User: The target is small ribosomal subunit protein bS6 from the Patescibacteria group: MNEAENNIKEYEMAYLLTPEIPEDRIDSEIAELKKLIVDGNGLVNQLGMPERRSLAYPVKKQNHAYFGVVYFDIEPEGLDKIKKALALHKKIIRYLILRKPVESARKKTETKQPSASQIPEQSFDQRLESLLKS

The starting design is an 87-residue minibinder: NEVEYSEEEKERIIEEMLEEGRELALTARRRGVSKRETARVIFRAYREIAERYGASLELVRRALREFFLMMPEEIDEEDVRALLEEQ

Here is the predicted structure of the unmutated complex.
């Protein structure tokens, strides 16, 4: 029996909401998202207002979306419940749930020599090939 | 250390990353590069851009998250998770 074990993990969810939501109803959609997480026995740590963003190219024929991130704690089993609810959600176009990285002490990578102002002129075929070989 | 940018300046850097990521992903698809390698390539490109601006790896994470949301058919969530959680 593992009754003393608490398996709560920290997560972040980045999401896109359909632009069809009127701006004055975004608050109610955020409240609904929070309720979805709470119904999975999650604790919302941070939930800001999403921002309307132009998309680099259409997602599901939309050129805009409301973009936001929510931070929450939950047991992995509750995450399955949240994912099932998200699959039925009509207004969330896409989402990505990531477990927050383990804070292995701030790994400092210093030692960058700033800049030569060099601008390589490559096609994206050449750029891709270079990045594949590195 | 790292250069501090305003949110507006960060958004501009991310726009540059997303534009490059889009072009790299479309090129990779044309050439039959796997989704896993495509995600790695985009991550490397974003790190190179961040280094050029002196921007933090957090900006790279933010850009790759946004790329996945905007171009879901080009890379897989599991590969994004591996790149962003291996830091």
């Amino acid at each position: 029996m593992n009754e003393a074990e608490n398996n709560i993990k920290e997560y972040e969810m980045a999401y896109l909401l359909t632009p069809e939501i009127p701006e004055d109803r975004i608050d109610s959609e955020i409240a609904e998202l929070k309720k979805l997480i709470v119904d999975g026995n999650g604790l919302v740590n941070q939930l800001g207002m999403p921002e309307r963003r132009s998309l680099a190219y259409p997602v599901k024929k939309q050129n805009h979306a409301y973009f936001g991130v929510v931070y929450f704690d939950i047991e992995p089993e509750g995450l399955d419940k949240i994912k099932k609810a998200l699959a039925l959600h009509k207004k969330i176009i896409r989402y990505l749930i990531l477990r927050k990285p383990v804070e292995s002490a701030r790994k400092k990578t210093e030692t960058k020599q700033p800049s030569a102002s060099q601008i390589p002129e490559q096609s994206f075929d050449q750029r891709l090939e270079s990045l594949l070989k590195s | 250390n790292e250069v501090e940018y305003s949110e507006e300046e960060k958004e501009r850097i991310i726009e540059e990353m997303l534009e490059e990521g889009r072009e790299l992903a479309l090129t990779a698809r044309r050439r039959g590069v796997s989704k896993r390698e495509t995600a790695r390539v985009i991550f490397r490109a974003y790190r190179e851009i961040a280094e050029r601006y002196g921007a933090s790896l957090e900006l790279v994470r933010r850009a790759l998250r946004e790329f996945f949301l905007m171009m879901p058919e080009e890379i897989d969530e599991e590969d994004v998770r591996a790149l962003l959680e291996e830091q």

Where do they meet?

Model: Binder helices 1 and 2 cradle a target helix bearing F124, L128, L131 and L132, with salt bridges along its edges. Helices 3 and 4 lie against the target's strands, around A14, L16, R94, L96 and L98, beside a target loop carrying L55 and Y57. Every structure and binding outcome here is a computer prediction, not a measurement.

User: Call the best design so far the baseline, and make each swap on that binder. Does binding survive V80→A intact?

Model: No, it is predicted to weaken. V80, in helix 4, only grazes target L96, yet with alanine the binder has no reliable placement. That small contact doesn't explain the loss. The start remains the baseline.

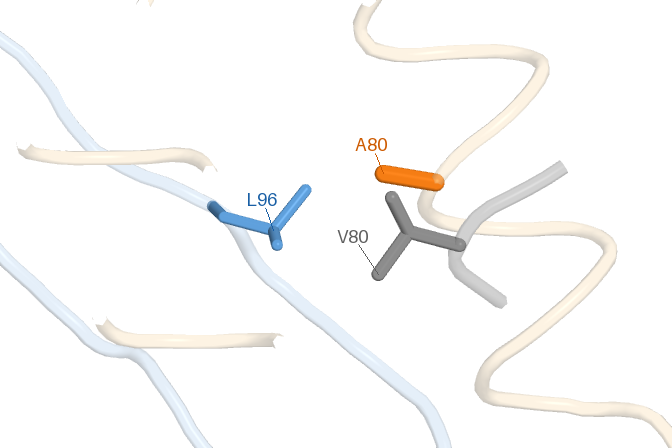
V80→A near target L96, with the old side chain gray, the new one orange and target residues blue. Throughout, dashed lines are the polar contacts of just the one model drawn; the text counts only contacts that most of the models share.

User: Will L24→Y with R31→Y let the binder engage the target more strongly?

Model: No, far less strongly, by prediction. In helix 1, L24 nestles among target F124, R127, L128 and L131, while R31 touches target L128 and pairs with E129. The variant has no dependable pose. Crowding or a lost salt bridge could be responsible, but the swaps aren't separated.

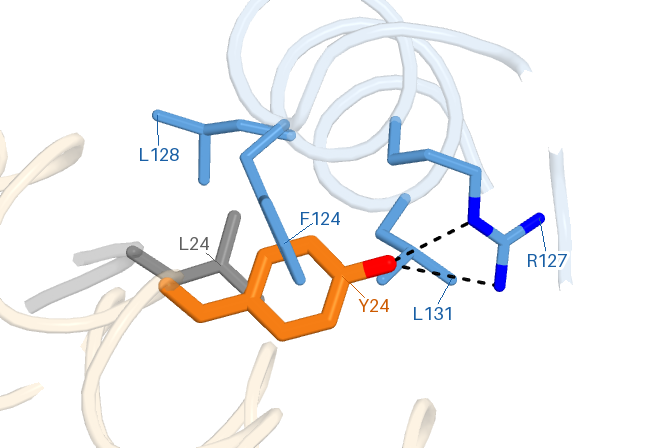
L24→Y among target F124, R127, L128 and L131.

User: Would R22→I with R31→L hurt how this binder sticks to the target?

Model: Yes, it's predicted to hurt, so both are dropped. R22, in helix 1, rests on target Y57, and leucine cannot reproduce R31's salt bridge to target E129. Losing that pairing may matter, but the new pose is too uncertain to tell.

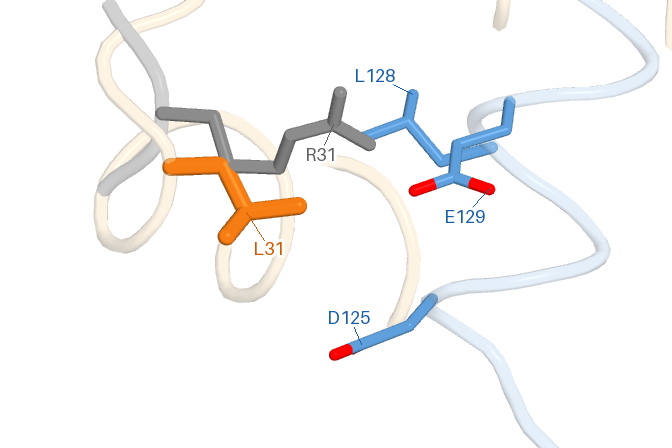
R31→L beside target D125, L128 and E129.

User: Does F68→Y strengthen how the binder holds onto the target?

Model: Yes, it strengthens predicted binding. F68, in helix 3, lies against target L96. Tyrosine keeps that contact and adds packing and a backbone hydrogen bond with target R94, so a ring with a polar tip may suit this partly charged surface. Elsewhere, binder R61 gains a hydrogen bond to the backbone of target R99, while binder R22 leaves target Y57. This becomes the baseline.

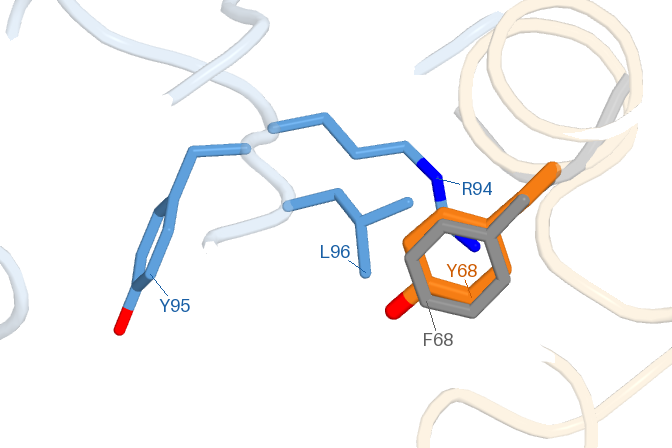
F68→Y beside target R94, Y95 and L96.

User: True or false: E77→R strengthens binding to the target.

Model: False; computed binding is essentially unchanged. Either side chain leans from helix 4 onto target L96, and arginine also reaches target Y95. Neither forms a salt bridge, which may be why reversing the charge matters little. The baseline keeps E77.

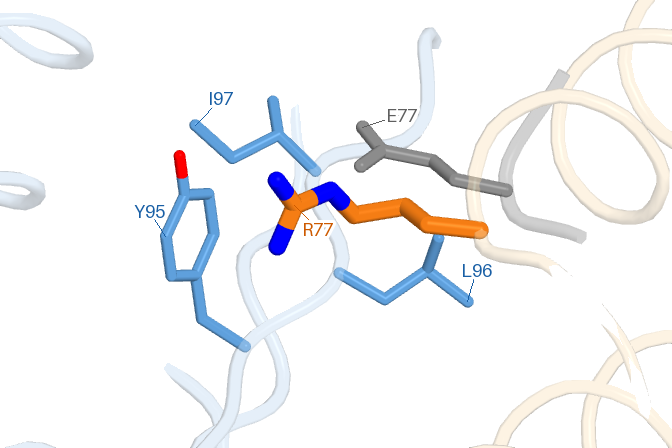
E77→R near target Y95, L96 and I97.

User: Does binding survive E2→A with R12→M intact?

Model: Yes, it is predicted to stay intact. Binder position 2, in a loop, only skims the target near R106 in either form, and position 12, in helix 1, has no lasting contact before or after. The baseline stands.

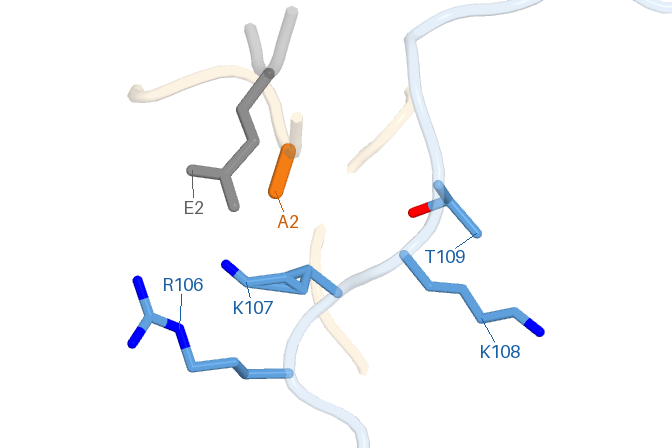
E2→A near target R106, K107, K108 and T109.

User: Will R61→K let the binder engage the target more strongly?

Model: No, it is expected to engage less strongly. From helix 3, R61 forms a salt bridge with target E12, hydrogen-bonds to the backbone of target R99 and touches target P101. Lysine holds none of these despite its matching charge, suggesting that arginine's reach and broad hydrogen-bonding tip matter. R61 stays.

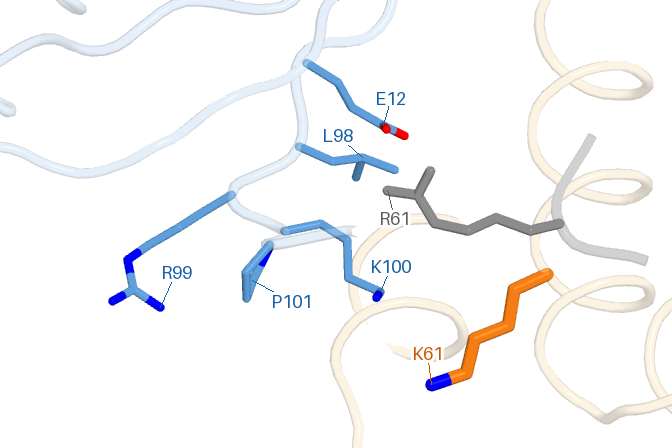
R61→K near target E12, R99 and P101.

User: Would E16→Q hurt how this binder sticks?

Model: No, the prediction is for no real effect. Neither residue at this helix 1 position steadily meets the target, so the charge seems dispensable. The baseline is unchanged.

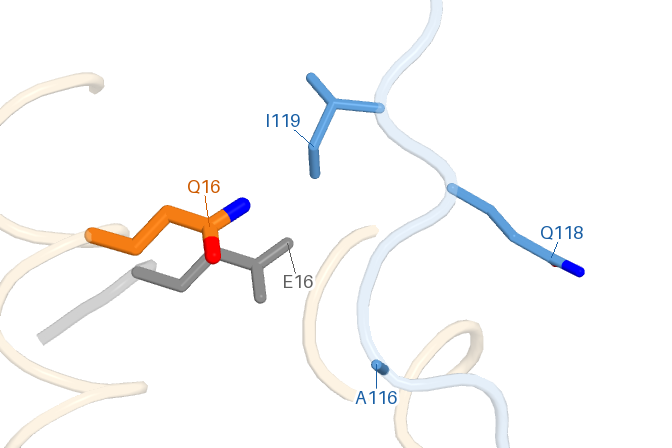
E16→Q with target A116, Q118 and I119.

User: Do V33→I, R52→K and L84→D together strengthen the binder's hold?

Model: No, modelled binding gets weaker, and none is kept. Binder loop position 33 still meets target L132, and position 52, in helix 2, still lacks a steady partner. Position 84, in helix 4, now sets a charge against the greasy target L98, and binder E85 loses its hydrogen bond to the backbone of target R99. The aspartate is a plausible cause, though it isn't tested alone.

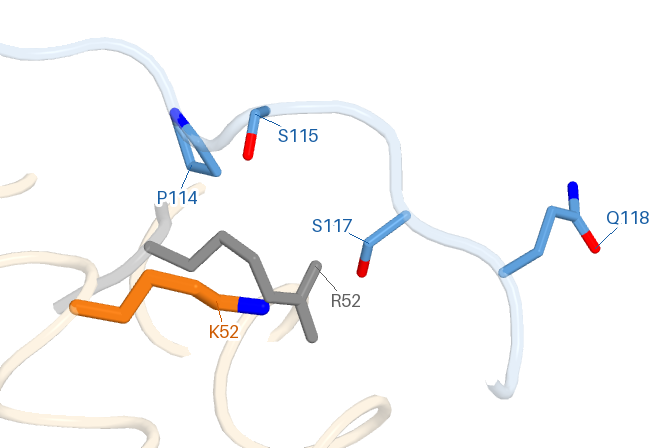
R52→K with target P114, S115, S117 and Q118.

User: True or false: E74→Y strengthens binding to the target.

Model: True, predicted binding improves. This binder loop position lies against target Y57 before and after, and an aromatic ring probably partners that tyrosine better than a carboxylate does. Binder M70 also picks up target L16. Y74 joins Y68 in the baseline.

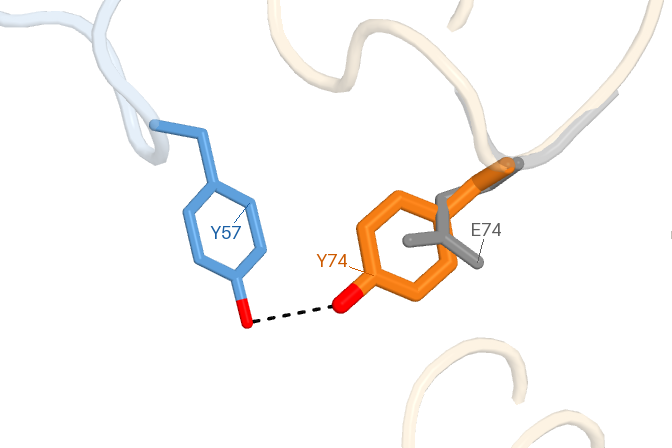
E74→Y beside target Y57.

User: Does binding survive V3→Y, A45→F and L69→Y intact?

Model: No, it is predicted to weaken sharply, with no trustworthy pose. V3, in a loop, merely brushes target T111. But A45, in helix 2, sits against target L131, and L69, in helix 3, fits among target A14, Y15, L16, F67, R94 and Y95. Large rings may overfill either spot. The baseline stands.

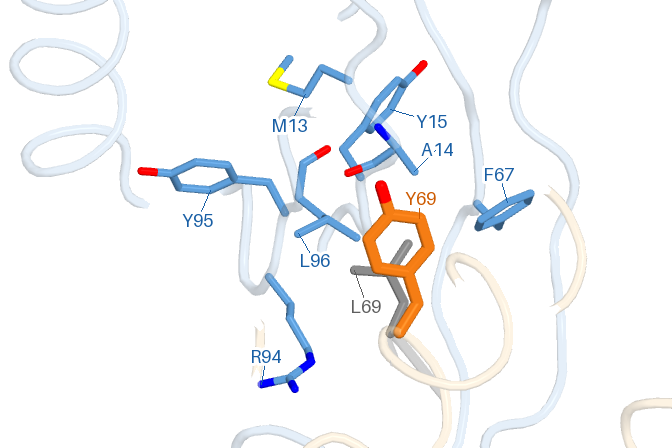
L69→Y near target A14, F67, R94 and Y95, with the variant overlaid on the earlier design's pose.

User: Will V3→R, Y68→H and L69→M let the binder engage more strongly?

Model: No, much less strongly in the prediction, so all are discarded. Besides the peripheral V3, this alters binder Y68, which rests on target R94 and L96, and its closely fitted neighbor L69. Disturbing both may loosen the grip on the strands, but there is no reliable new pose to confirm that.

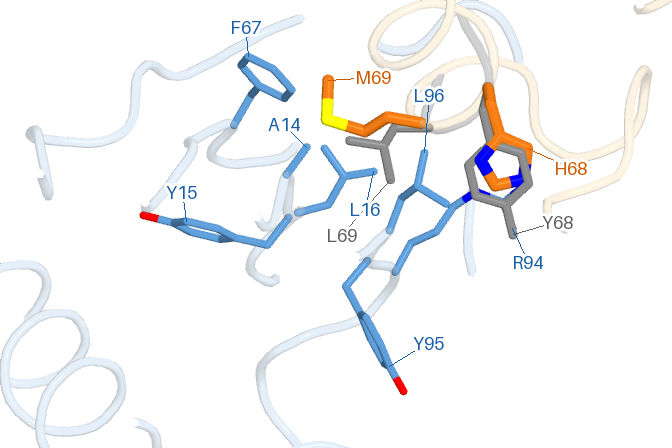
L69→M and Y68→H near target A14, L16, F67, R94 and L96, with the variant overlaid on the earlier design's pose.

User: Would E51→R with R65→M hurt how this binder sticks?

Model: No, it's actually predicted to help. In helix 2, E51 hardly reaches target E110, and arginine there finds no steady partner. In helix 3, R65 has a salt bridge to target E12 and a hydrogen bond to target Y71. Methionine gives those up, stays against target E12 and A14, and adds target L96 and L98.

Nonpolar packing may repay the lost bonds, though neither swap is isolated. Other contacts shift too: binder E11 pairs with target R53, and binder Y68 lets go of target R94. Both swaps enter the baseline.

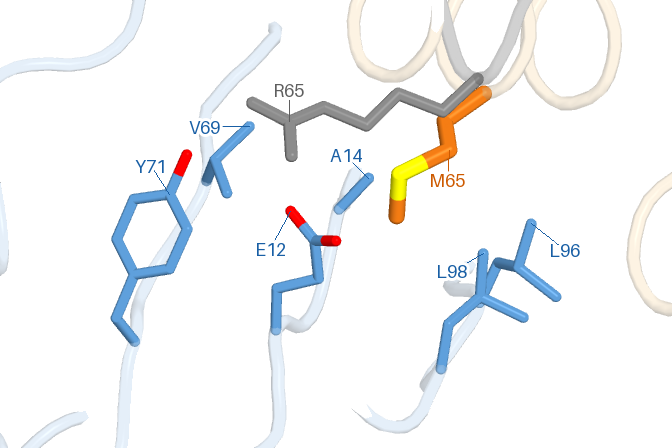
R65→M among target E12, A14, V69, Y71, L96 and L98.

User: Does L18→R strengthen how the binder holds on?

Model: No, predicted binding stays roughly where it is. L18, in helix 1, scarcely meets target R53. Arginine makes fuller contact but brings two positive charges together, and the effects may cancel. L18 stays.

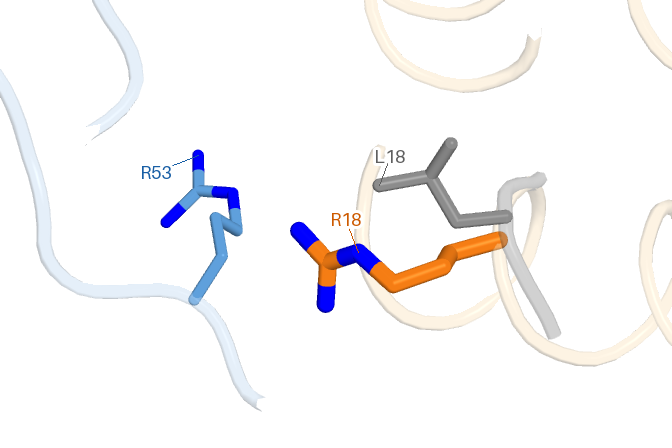
L18→R beside target R53.

User: True or false: M65→Y strengthens binding to the target.

Model: False; computed binding gets far weaker. The binder adopts another pose, with Y65 on target A56 and Y57, away from methionine's patch on the strands. That patch accepts flexible arginine or methionine, but perhaps not a rigid ring. The baseline keeps M65.

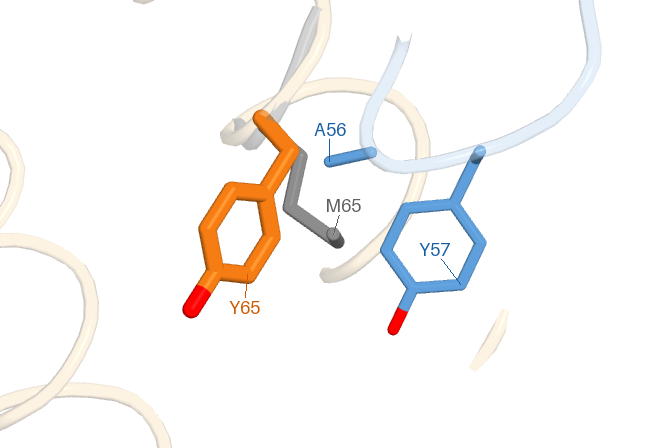
M65→Y near target A56 and Y57, with the old binder overlaid on the new pose.

User: Does binding survive L69→A intact?

Model: No, it is predicted to weaken greatly. Leucine spans target A14, Y15, L16, F67, R94 and Y95, with a backbone hydrogen bond to R94. Alanine retains only target F67, probably leaving a hydrophobic hollow unfilled in this pose. The baseline is unchanged.

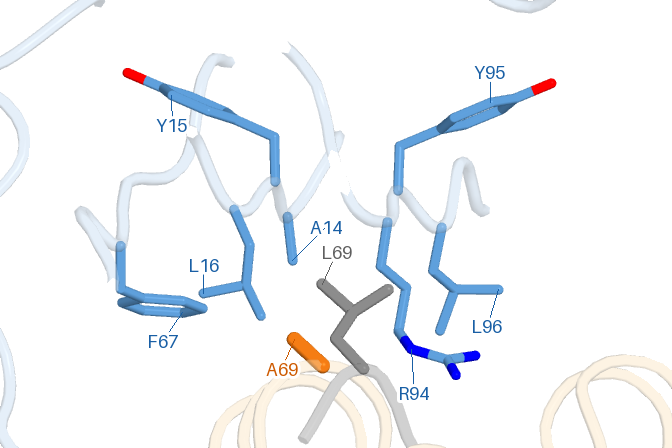
L69→A among target A14, Y15, L16, F67, R94 and Y95.

User: Will R22→A, M65→R and L69→A let the binder engage the target more strongly?

Model: Yes, more strongly by prediction, and in a different pose. Binder position 22 goes from grazing target A56 to resting on target L98. Positions 65 and 69 leave the strands for the target's loop, R65 meeting target Y57 and A69 target L55. Binder M70 now covers target A14, L16, R94 and L96.

M70 thus appears to take over much of leucine's job, which could explain why L69→A is costly alone but tolerated here. No single swap can take the credit, and all three enter the baseline.

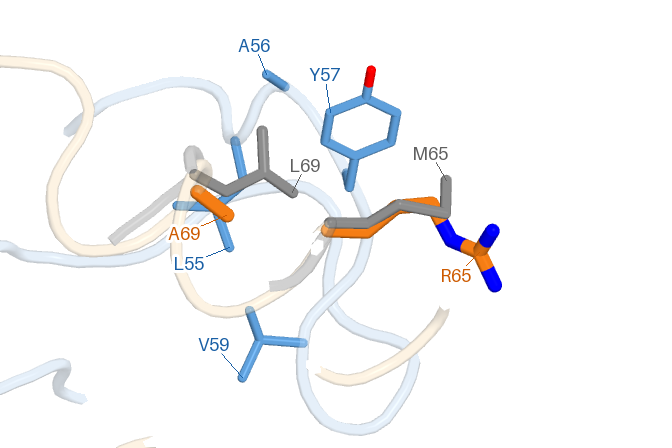
L69→A and M65→R near target L55, A56, Y57 and V59, with the old binder overlaid on the new pose.

User: Which design comes out best overall?

Model: That one, whose sequence is: NEVEYSEEEKERIIEEMLEEGAELALTARRRGVSKRETARVIFRAYREIARRYGASLELVRRALREFYAMMPEYIDEEDVRALLEEQ

It carries R22→A, E51→R, F68→Y, L69→A and E74→Y, with position 65 back to arginine. Its interface is confidently modelled, and its predicted binding is far better than the start's.

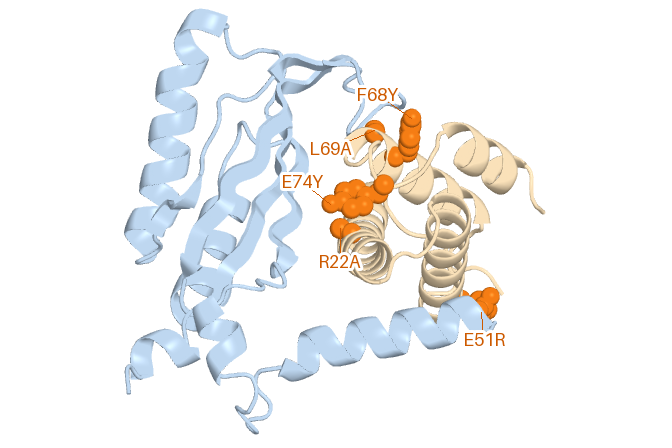
The whole final complex, with the target pale blue, the binder pale orange and side chains that differ from the start as orange spheres.

User: What does this target want from a binder?

Model: The predictions favor a nonpolar cradle for the target helix. In both the starting and final designs, binder L24, A28, V33, V41 and A45 meet target F124, L128, L131 and L132. Around them, acidic binder E20 and E48 pair with target R127, and basic binder R30 and R31 with target D125 and E129.

They also favor a sizeable, non-aromatic hydrophobic side chain on target A14 and L16: binder L69 in the earlier pose, M70 in the final one. The earlier pose prefers arginine at binder position 61 and tyrosines at 68 and 74. In the final pose, binder R65, Y68, E77 and V80 gather around target Y57, while small A22 and A69 meet target L98 and L55.

The predictions argue against tyrosine at binder position 65, alanine at 80, and shrinking L69 with nothing to replace it. Combined swaps also cast doubt on rings at 24, 45 and 69, aspartate at 84, and losing R31. Swaps at the fringe tend to change little, and any preference needs rechecking when the pose changes.